Engineer: The target is the (S)-ureidoglycine aminohydrolase cupin domain-containing protein from Pseudomonadota: MAITVIRHGITLDELDAWGSVADLGSEILEGEVKAFGKMTAGAPTDPVSAAYFGTTAGKFRMTYPFSEQATVVSGEVRLTDESTGQSTLYKAGDSWFVSKGTPVLWEVADGGFVKHYYAVA

The starting antibody Fv is: VH: QVQLVQSGAEVKKPGASVKVSCKASGYTFTSYAINWVRQAPGQGLEWMGDIFIKSGITQYDKKFQGRVTMTRDTSISTAYMELSRLRSDDTAVYYCARALVFFAGPYGMDVWGQGTTVTVSS VL: DIQMTQSPSFLSASVGDRVTITCRASQGIYGLLAWYQQKPEKAPKRLIYAADILSSGVPSRFSGSGSGTEFTLTISSLQPEDFATYYCQQYFSTPRTFGQGTKLEIK

The predicted pose of the binder on its target:
């Protein structure tokens, strides 16, 4: 039990390498899309967990395996909700909530991005 | 049954290279990272690096950067570790071990190969 | 790099004893810690992952606890087959690092 500080401005160099988004179960459409992360609460198998997560540039598709609130802490990323067609560019400081099962297209520009997320399985 | 089977013992001269293989069976090879860990005689465990099997992306401990190469061949479910410019203090047992790569990165190593003894002597 | 320090390095105990091995991380690793048992000339065997989750097939006398920087492996009633060397390992960041080991011997 403790307060964990979530830092804005965290970049990919400060995170642990997690392979590519394909290693994590996503479908790469464009680019190598390397993945980086660091847990900030719980383990990934817990009902509730939190982490920094970021990628290098590219395009990939995922269906969310959990519900999530996330905030971009550096860089920017475009998310397209493929169930509705709604597309939004998120910059540092911007947040979203996404429900489990949502099919999302991710587009990451040069420079990459990092988010902090809170996930509920 | 989940299994990692490594190639046999090697005796090498200083300056040579060694390539150890690690064949996986009984599970979805591309869902895991393969770690390489060594243990010098009478010493503890030392992590050398890993390879994410689906992407082939590697990461190495900086003490081995430039001397170690980790690869895999998904068609035969086999990972490899090659260590070059061998020195006598590279004498050790070399283990491969898998770690689940789940949604948010790799875990601790749940299944280990039997180990490969590499002896480096003049 | 995150350094993992085990205490004690060497432990002498009798069958039936309750034993405790401590592992300290040089910085916070949350619960991203595993415990391994290694017998002579054998590969390590994972006992615990996520600090407190027992691996499949591991006897219930083994348990793990802790979070952040301080972690404990407990054997509630020592058995003859438990005499081995025990290692903790963090998988929070790269490089993955092991503790120096705790050798548990018959008293």
């Amino acid at each position: 039990m403790a307060i964990t500080v979530i830092r804005h401005g965290i970049t990919l160099d400060e995170l642990d390498a997690w392979g590519s988004v394909a290693d994590l179960g996503s479908e790469i459409l464009e680019g190598e899309v390397k993945a980086f992360g660091k847990m900030t609460a719980g383990a990934p198998t817990d009902p509730v967990s939190a982490a920094y997560f970021g990628t290098t540039a590219g395009k990939f598709r995922m269906t969310y395996p959990f519900s999530e609130q996330a905030t971009v802490v550096s860089g920017e990323v475009r998310l397209t909700d493929e169930s509705t067609g709604q597309s939004t560019l998120y910059k540092a400081g911007d947040s979203w909530f996404v429900s489990k099962g949502t099919p999302v297209l991710w587009e990451v520009a040069d420079g990459g991005f990092v988010k902090h997320y809170y996930a509920v399985a | 049954q989940v299994q990692l089977v490594q190639s046999g013992a090697e005796v090498k001269k200083p300056g040579a290279s060694v390539k150890v293989s690690c064949k996986a069976s009984g599970y979805t090879f591309t869902s895991y990272a393969i770690n390489w860990v060594r243990q010098a005689p009478g010493q503890g465990l030392e992590w050398m690096g890993d390879i994410f099997i689906k992407s082939g992306i590697t990461q190495y401990d900086k003490k081995f950067q430039g001397r170690v190469t980790m690869t895999r061949d998904t068609s035969i479910s086999t990972a490899y570790m090659e260590l070059s410019r061998l020195r006598s203090d590279d004498t050790a047992v070399y283990y491969c071990a898998r770690a689940l790569v789940f949604f948010a990165g790799p875990y601790g190593m749940d299944v280990w190969g039997q180990g490969t003894t590499v002896t480096v002597s003049s | 790099d995150i350094q993992m320090t085990q205490s004690p390095s060497f432990l002498s105990a009798s069958v039936g004893d309750r034993v405790t091995i401590t592992c300290r991380a040089s910085q916070g690793i949350y619960g991203l810690l595993a415990w391994y048992q290694q017998k002579p000339e054998k590969a390590p065997k994972r006992l615990i992952y996520a600090a407190d989750i027992l691996s499949s097939g591991v006897p219930s006398r083994f348990s793990g606890s802790g979070s952040g920087t301080e972690f404990t492996l407990t054997i509630s009633s020592l058995q003859p087959e438990d005499f081995a060397t025990y290692y903790c390992q963090q998988y929070f960041s790269t490089p993955r690092t092991f503790g120096q080991g705790t050798k548990l011997e018959i008293k």

Analyst: Every structure and binding outcome here comes from computation rather than experiment.

Engineer: With the binder's heavy (HC) and light (LC) chains each numbered sequentially, is HC K54H harmful or helpful to the complex?

Analyst: Very harmful, by prediction. In CDR-H2, both lysine and histidine rest against target Ala22 and Asp23 and make a backbone hydrogen bond to Asp23, so the contacts don't explain the loss.

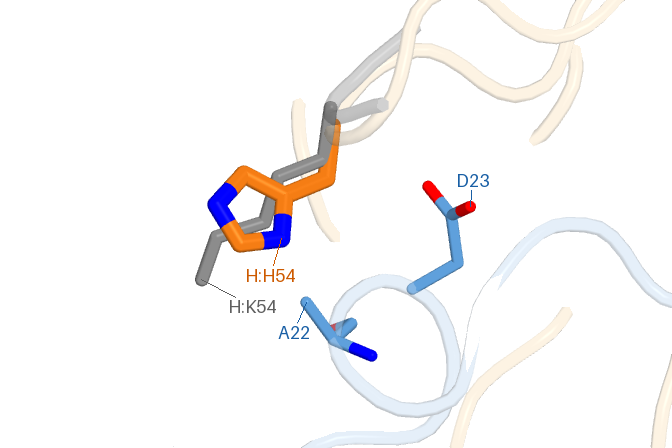
HC K54H beside target Ala22 and Asp23, with the old side chain gray, the new one orange and target residues blue. In every panel, a dashed line is a polar contact in that particular model; the description keeps to bonds found in a majority of the models.

Engineer: Is HC G105I expected to increase affinity?

Analyst: No, a large decrease is expected. This CDR-H3 glycine grazes target Trp18 and Leu24, while the isoleucine design has no reliable pose. The loop may need glycine's smallness or flexibility.

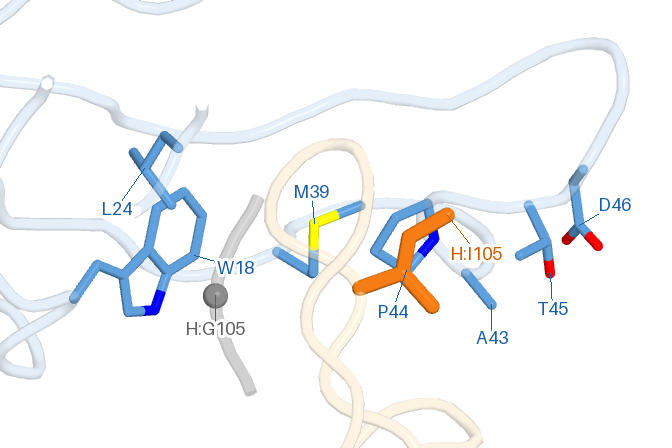
HC G105I laid onto the earlier pose, with target Trp18, Leu24, Met39 and Pro44.

Engineer: Evaluate the effect of HC Q59W on affinity.

Analyst: Predicted affinity decreases. The CDR-H2 glutamine only brushes target Ala17, whereas tryptophan packs against it. That closer contact leaves the decline unexplained.

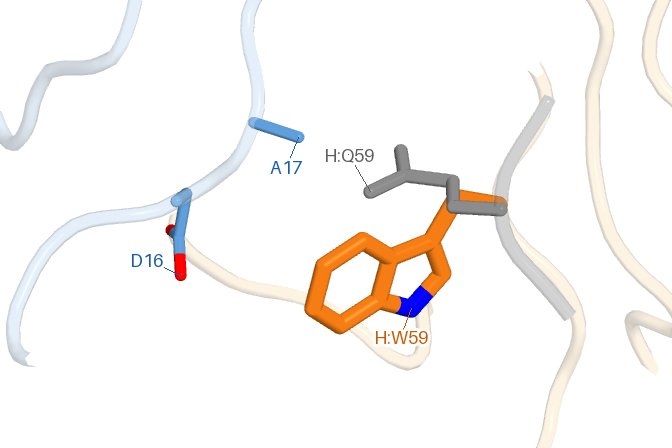
HC Q59W with target Asp16 and Ala17.

Engineer: Can LC R96Q out-bind the incumbent?

Analyst: No, it is predicted to fall far short. The CDR-L3 arginine just reaches target Asp16, and glutamine keeps no lasting contact. Removing a positive charge near that carboxylate is a plausible cost.

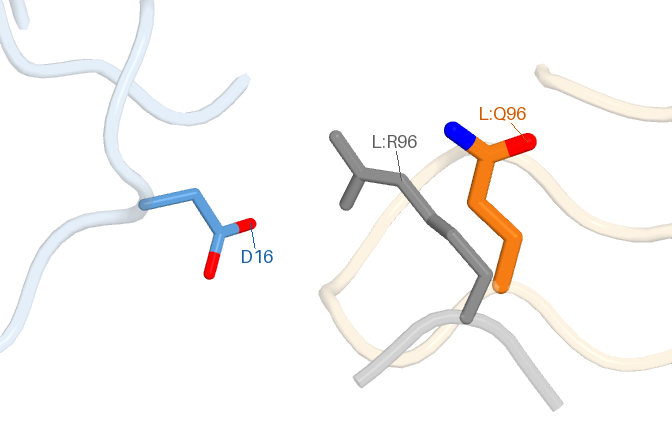
LC R96Q with target Asp16.

Engineer: Is HC S55N/V101Y harmful or helpful?

Analyst: It is modelled as very harmful. HC Ser55 hydrogen-bonds to target Asp23, and HC Val101 packs against the same residue. The edited design cannot be placed with confidence. Larger side chains may crowd this patch, but neither edit can be blamed alone.

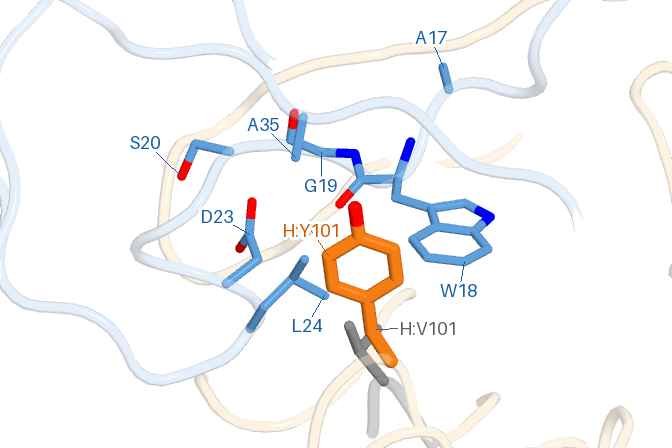
HC V101Y laid onto the earlier pose, with target Trp18, Asp23 and Leu24.

Engineer: Is HC K54Y/F103I expected to raise affinity?

Analyst: No, a decrease is expected. HC Tyr54 keeps lysine's contacts. In CDR-H3, Ile103 still meets target Pro65 and Phe66 and adds a backbone-to-backbone hydrogen bond with target Leu24. Either the ring added at 54 or the ring removed at 103 could be responsible.

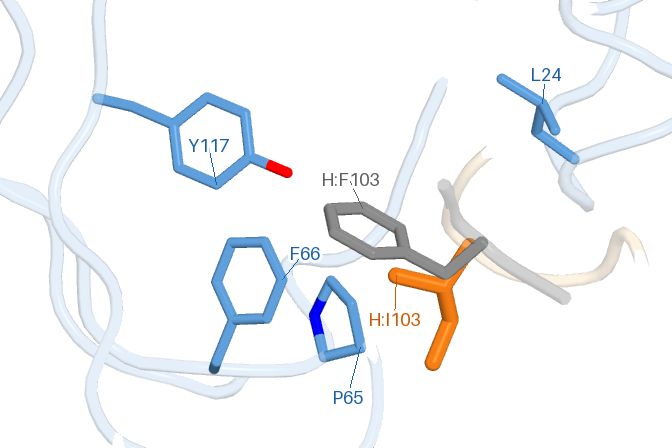
HC F103I with target Leu24, Pro65, Phe66 and Tyr117.

Engineer: Evaluate the effect of HC F102S.

Analyst: Predicted affinity increases greatly, and this becomes the incumbent. Both residues merely skim target Leu24, but their CDR-H3 neighbours change partners. HC Phe103 gains target Leu24 and Phe53, and HC Pro106 replaces HC Ala104 against target Trp18. Shedding a bulky, little-used ring probably lets the loop settle against this hydrophobic surface.

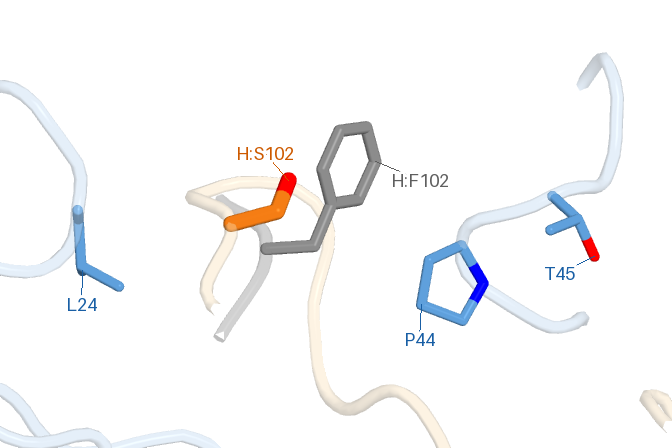
HC F102S with target Leu24, Pro44 and Thr45.

Engineer: Can adding HC A99E out-bind that incumbent?

Analyst: Yes, by prediction it can, and the edit carries forward. Neither alanine nor glutamate holds a target contact from this CDR-H3 position. However, HC Val101 moves from target Asp23 to Trp18, a better match for a nonpolar side chain, and HC Phe103 picks up target Phe60. The benefit looks indirect, perhaps through loop shape.

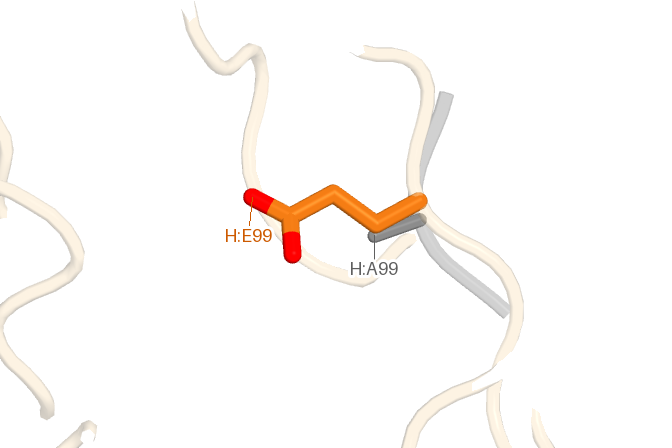
HC A99E, with no target residue close enough to draw.

Engineer: Is HC G105R/P106S harmful or helpful?

Analyst: Very harmful, as computed. HC Gly105 lies lightly against target Trp18, Met39, Pro44 and Tyr117, and HC Pro106 rests on Trp18. After the edits, no dependable pose emerges. As with isoleucine, there may be no room at 105, though losing proline's rigidity could also matter.

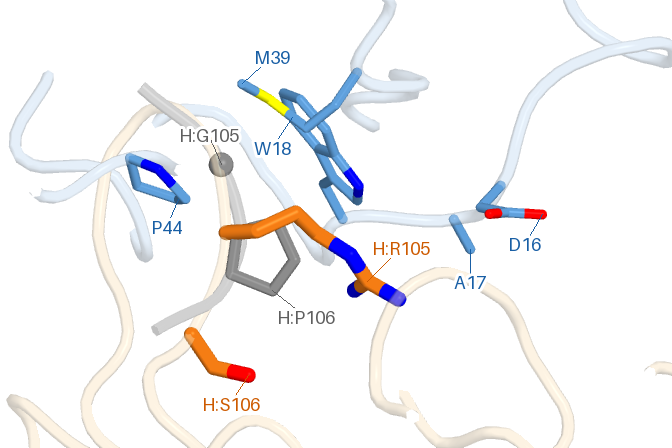
HC G105R/P106S with target Trp18, Met39 and Pro44.

Engineer: Is HC S102T/LC Y30V expected to increase affinity?

Analyst: Yes, an increase is expected, and both edits join the incumbent. Threonine, like serine, only grazes target Trp18 and Leu24. In CDR-L1, tyrosine contacts target Thr40, while valine also reaches Ala41 and Gly42. The compact side chain may fit that stretch more closely, but the gain belongs to the pair.

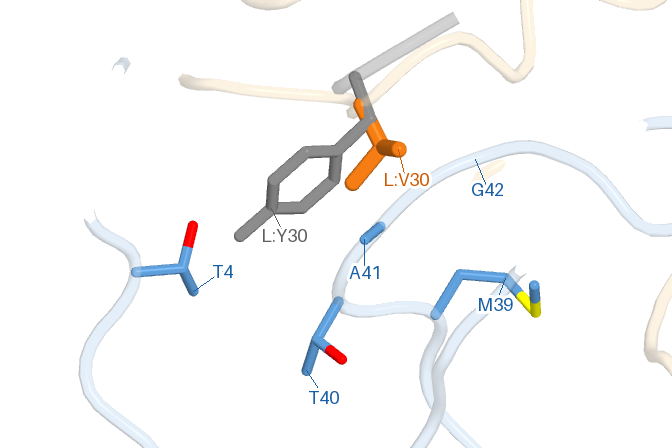
LC Y30V with target Thr40, Ala41 and Gly42.

Engineer: Evaluate the effect of LC G31P.

Analyst: No discernible effect on affinity is predicted, so glycine stays. It brushes target Ala43, whereas proline packs against Gly42 and Ala43. Target Asp16 gains a salt bridge with LC Arg96, plus packing and a hydrogen bond with LC Thr94. Meanwhile LC Val30 loses target Ala41 and Gly42, so the changes may cancel.

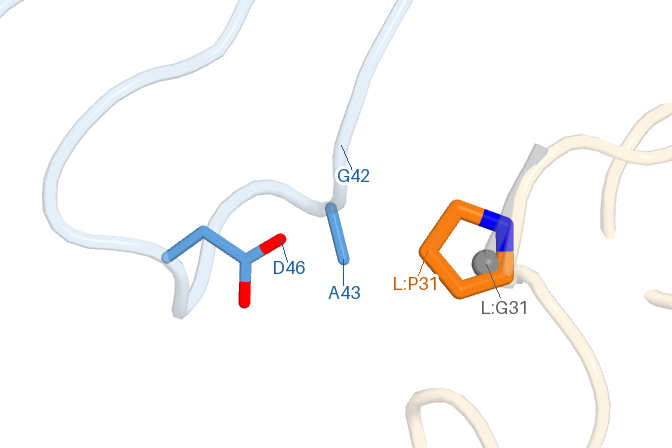
LC G31P with target Gly42, Ala43 and Asp46.

Engineer: Can HC Y107N out-bind the incumbent?

Analyst: No, the prediction is a tie, and tyrosine remains. Its ring lies against target Pro44 and Thr45, which asparagine scarcely reaches, and LC Ile53 also loses Thr45. This patch seems to contribute little.

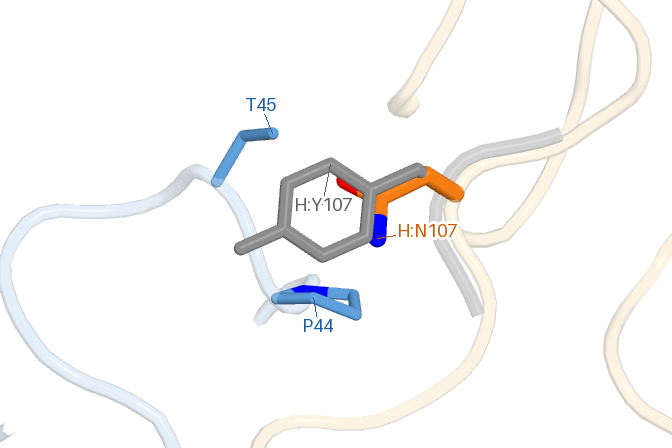
HC Y107N with target Pro44 and Thr45.

Engineer: Is LC F92Y harmful or helpful?

Analyst: Neither; it is modelled as roughly neutral and is not kept. The CDR-L3 phenylalanine meets target Lys38 and Met39, while tyrosine retains only Lys38. The added hydroxyl brings no evident benefit.

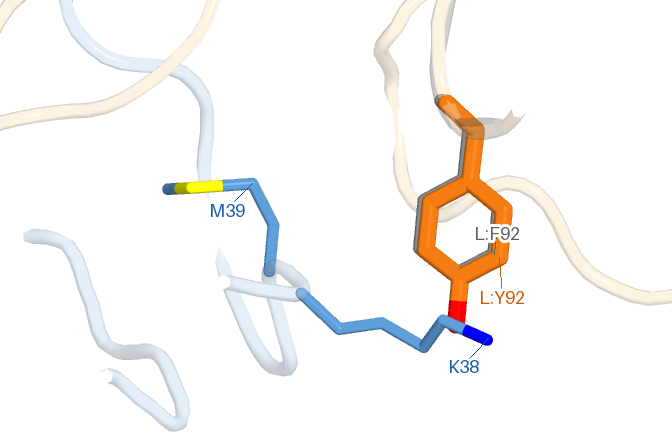
LC F92Y with target Lys38 and Met39.

Engineer: Is HC K54L expected to increase affinity?

Analyst: No change is expected, so lysine stays. Leucine preserves the packing against target Ala22 and Asp23 and the backbone hydrogen bond. The positive charge therefore seems dispensable. Given the histidine and tyrosine designs, aliphatic chains may suit this spot better than rings.

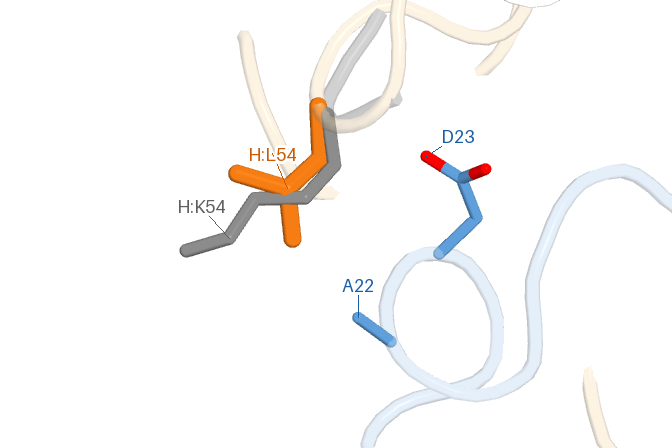
HC K54L with target Ala22 and Asp23.

Engineer: Evaluate the effect of HC F103Y/LC L32Y.

Analyst: Computed affinity is about the same, and the incumbent stands. HC Tyr103 stays in the hydrophobic pocket, hydrogen-bonding to target Ser26 and gaining Pro65 but losing Val21 and Phe60. LC Tyr32 keeps leucine's contacts with target Met39 and Ala43, adds Gly42 and Pro44, and hydrogen-bonds to the Gly42 backbone. HC Val101, LC Val30 and LC Tyr49 all give up some packing, which may offset the new bonds.

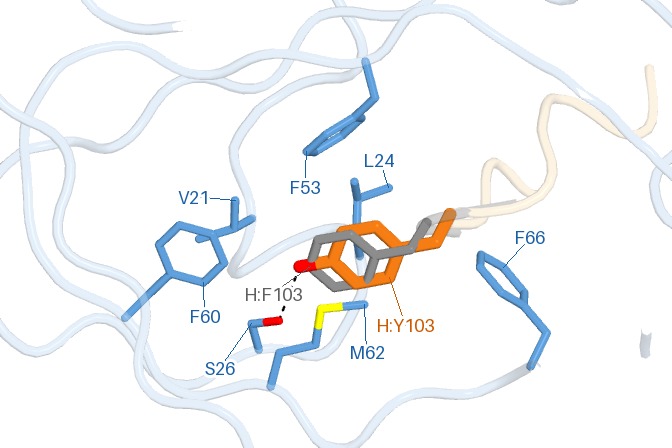
HC F103Y with target Val21, Leu24, Ser26, Phe53, Phe60, Met62 and Phe66.

Engineer: Can LC L32M/Y49L out-bind the incumbent?

Analyst: No, they are predicted to tie, and neither edit is kept. Methionine covers target Met39 and Ala43 as leucine does. At framework position 49, tyrosine's packing against target Thr45 fades to a light touch. LC Ile53 also loses Thr45, and LC Val30 loses target Ala41 and Gly42, apparently at little net cost.

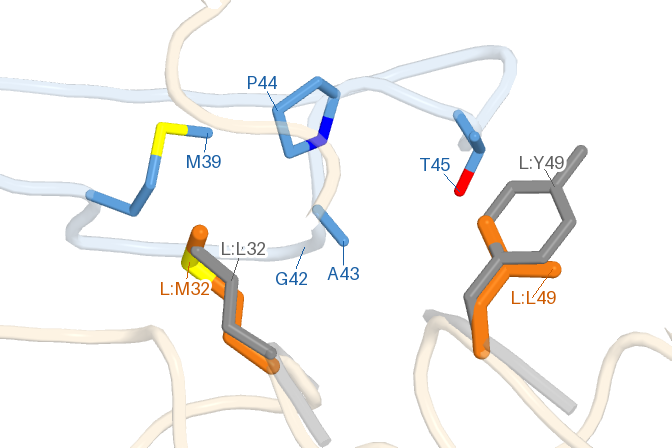
LC L32M/Y49L with target Met39, Ala43 and Thr45.

Engineer: Which design is best overall?

Analyst: HC A99E/F102T with LC Y30V, which has a confidently modelled interface and is predicted to bind far better than the start. Its sequence is: VH: QVQLVQSGAEVKKPGASVKVSCKASGYTFTSYAINWVRQAPGQGLEWMGDIFIKSGITQYDKKFQGRVTMTRDTSISTAYMELSRLRSDDTAVYYCARELVTFAGPYGMDVWGQGTTVTVSS VL: DIQMTQSPSFLSASVGDRVTITCRASQGIVGLLAWYQQKPEKAPKRLIYAADILSSGVPSRFSGSGSGTEFTLTISSLQPEDFATYYCQQYFSTPRTFGQGTKLEIK

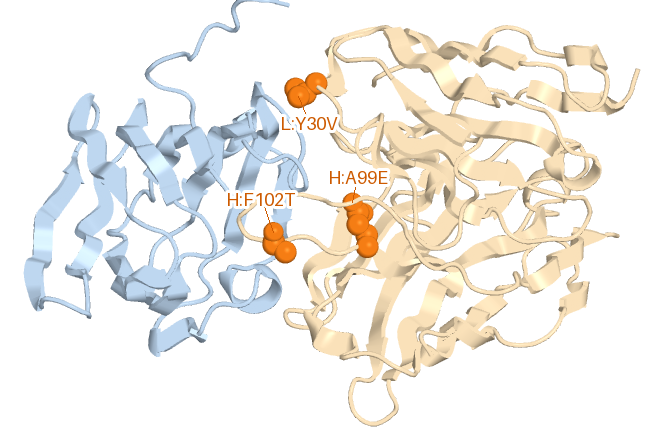
The whole final complex, target pale blue and binder pale orange, with side chains that differ from the start as orange spheres.

Engineer: What does this target want from a binder?

Analyst: The predictions favor an aromatic ring at HC 103, seated among target Val21, Leu24, Phe53, Phe60, Met62 and Phe66, with a backbone hydrogen bond to Tyr117. Around it, they favor a small residue at HC 102, glutamate at HC 99, glycine at HC 105, and nonpolar HC Val101 and Pro106 against target Trp18.

Target Asp23 is held by HC Phe52, Ser55 and either lysine or leucine at 54. On LC, the favored design has Arg96 near target Asp16, and hydrophobic residues at 30, 32 and 92 along target Lys38 to Ala43. Contacts with target Thr45 appear more forgiving.

The predictions argue against bulk at HC 102 or 105, histidine at HC 54, tryptophan at HC 59, glutamine at LC 96, and the pairs HC S55N/V101Y and HC K54Y/F103I.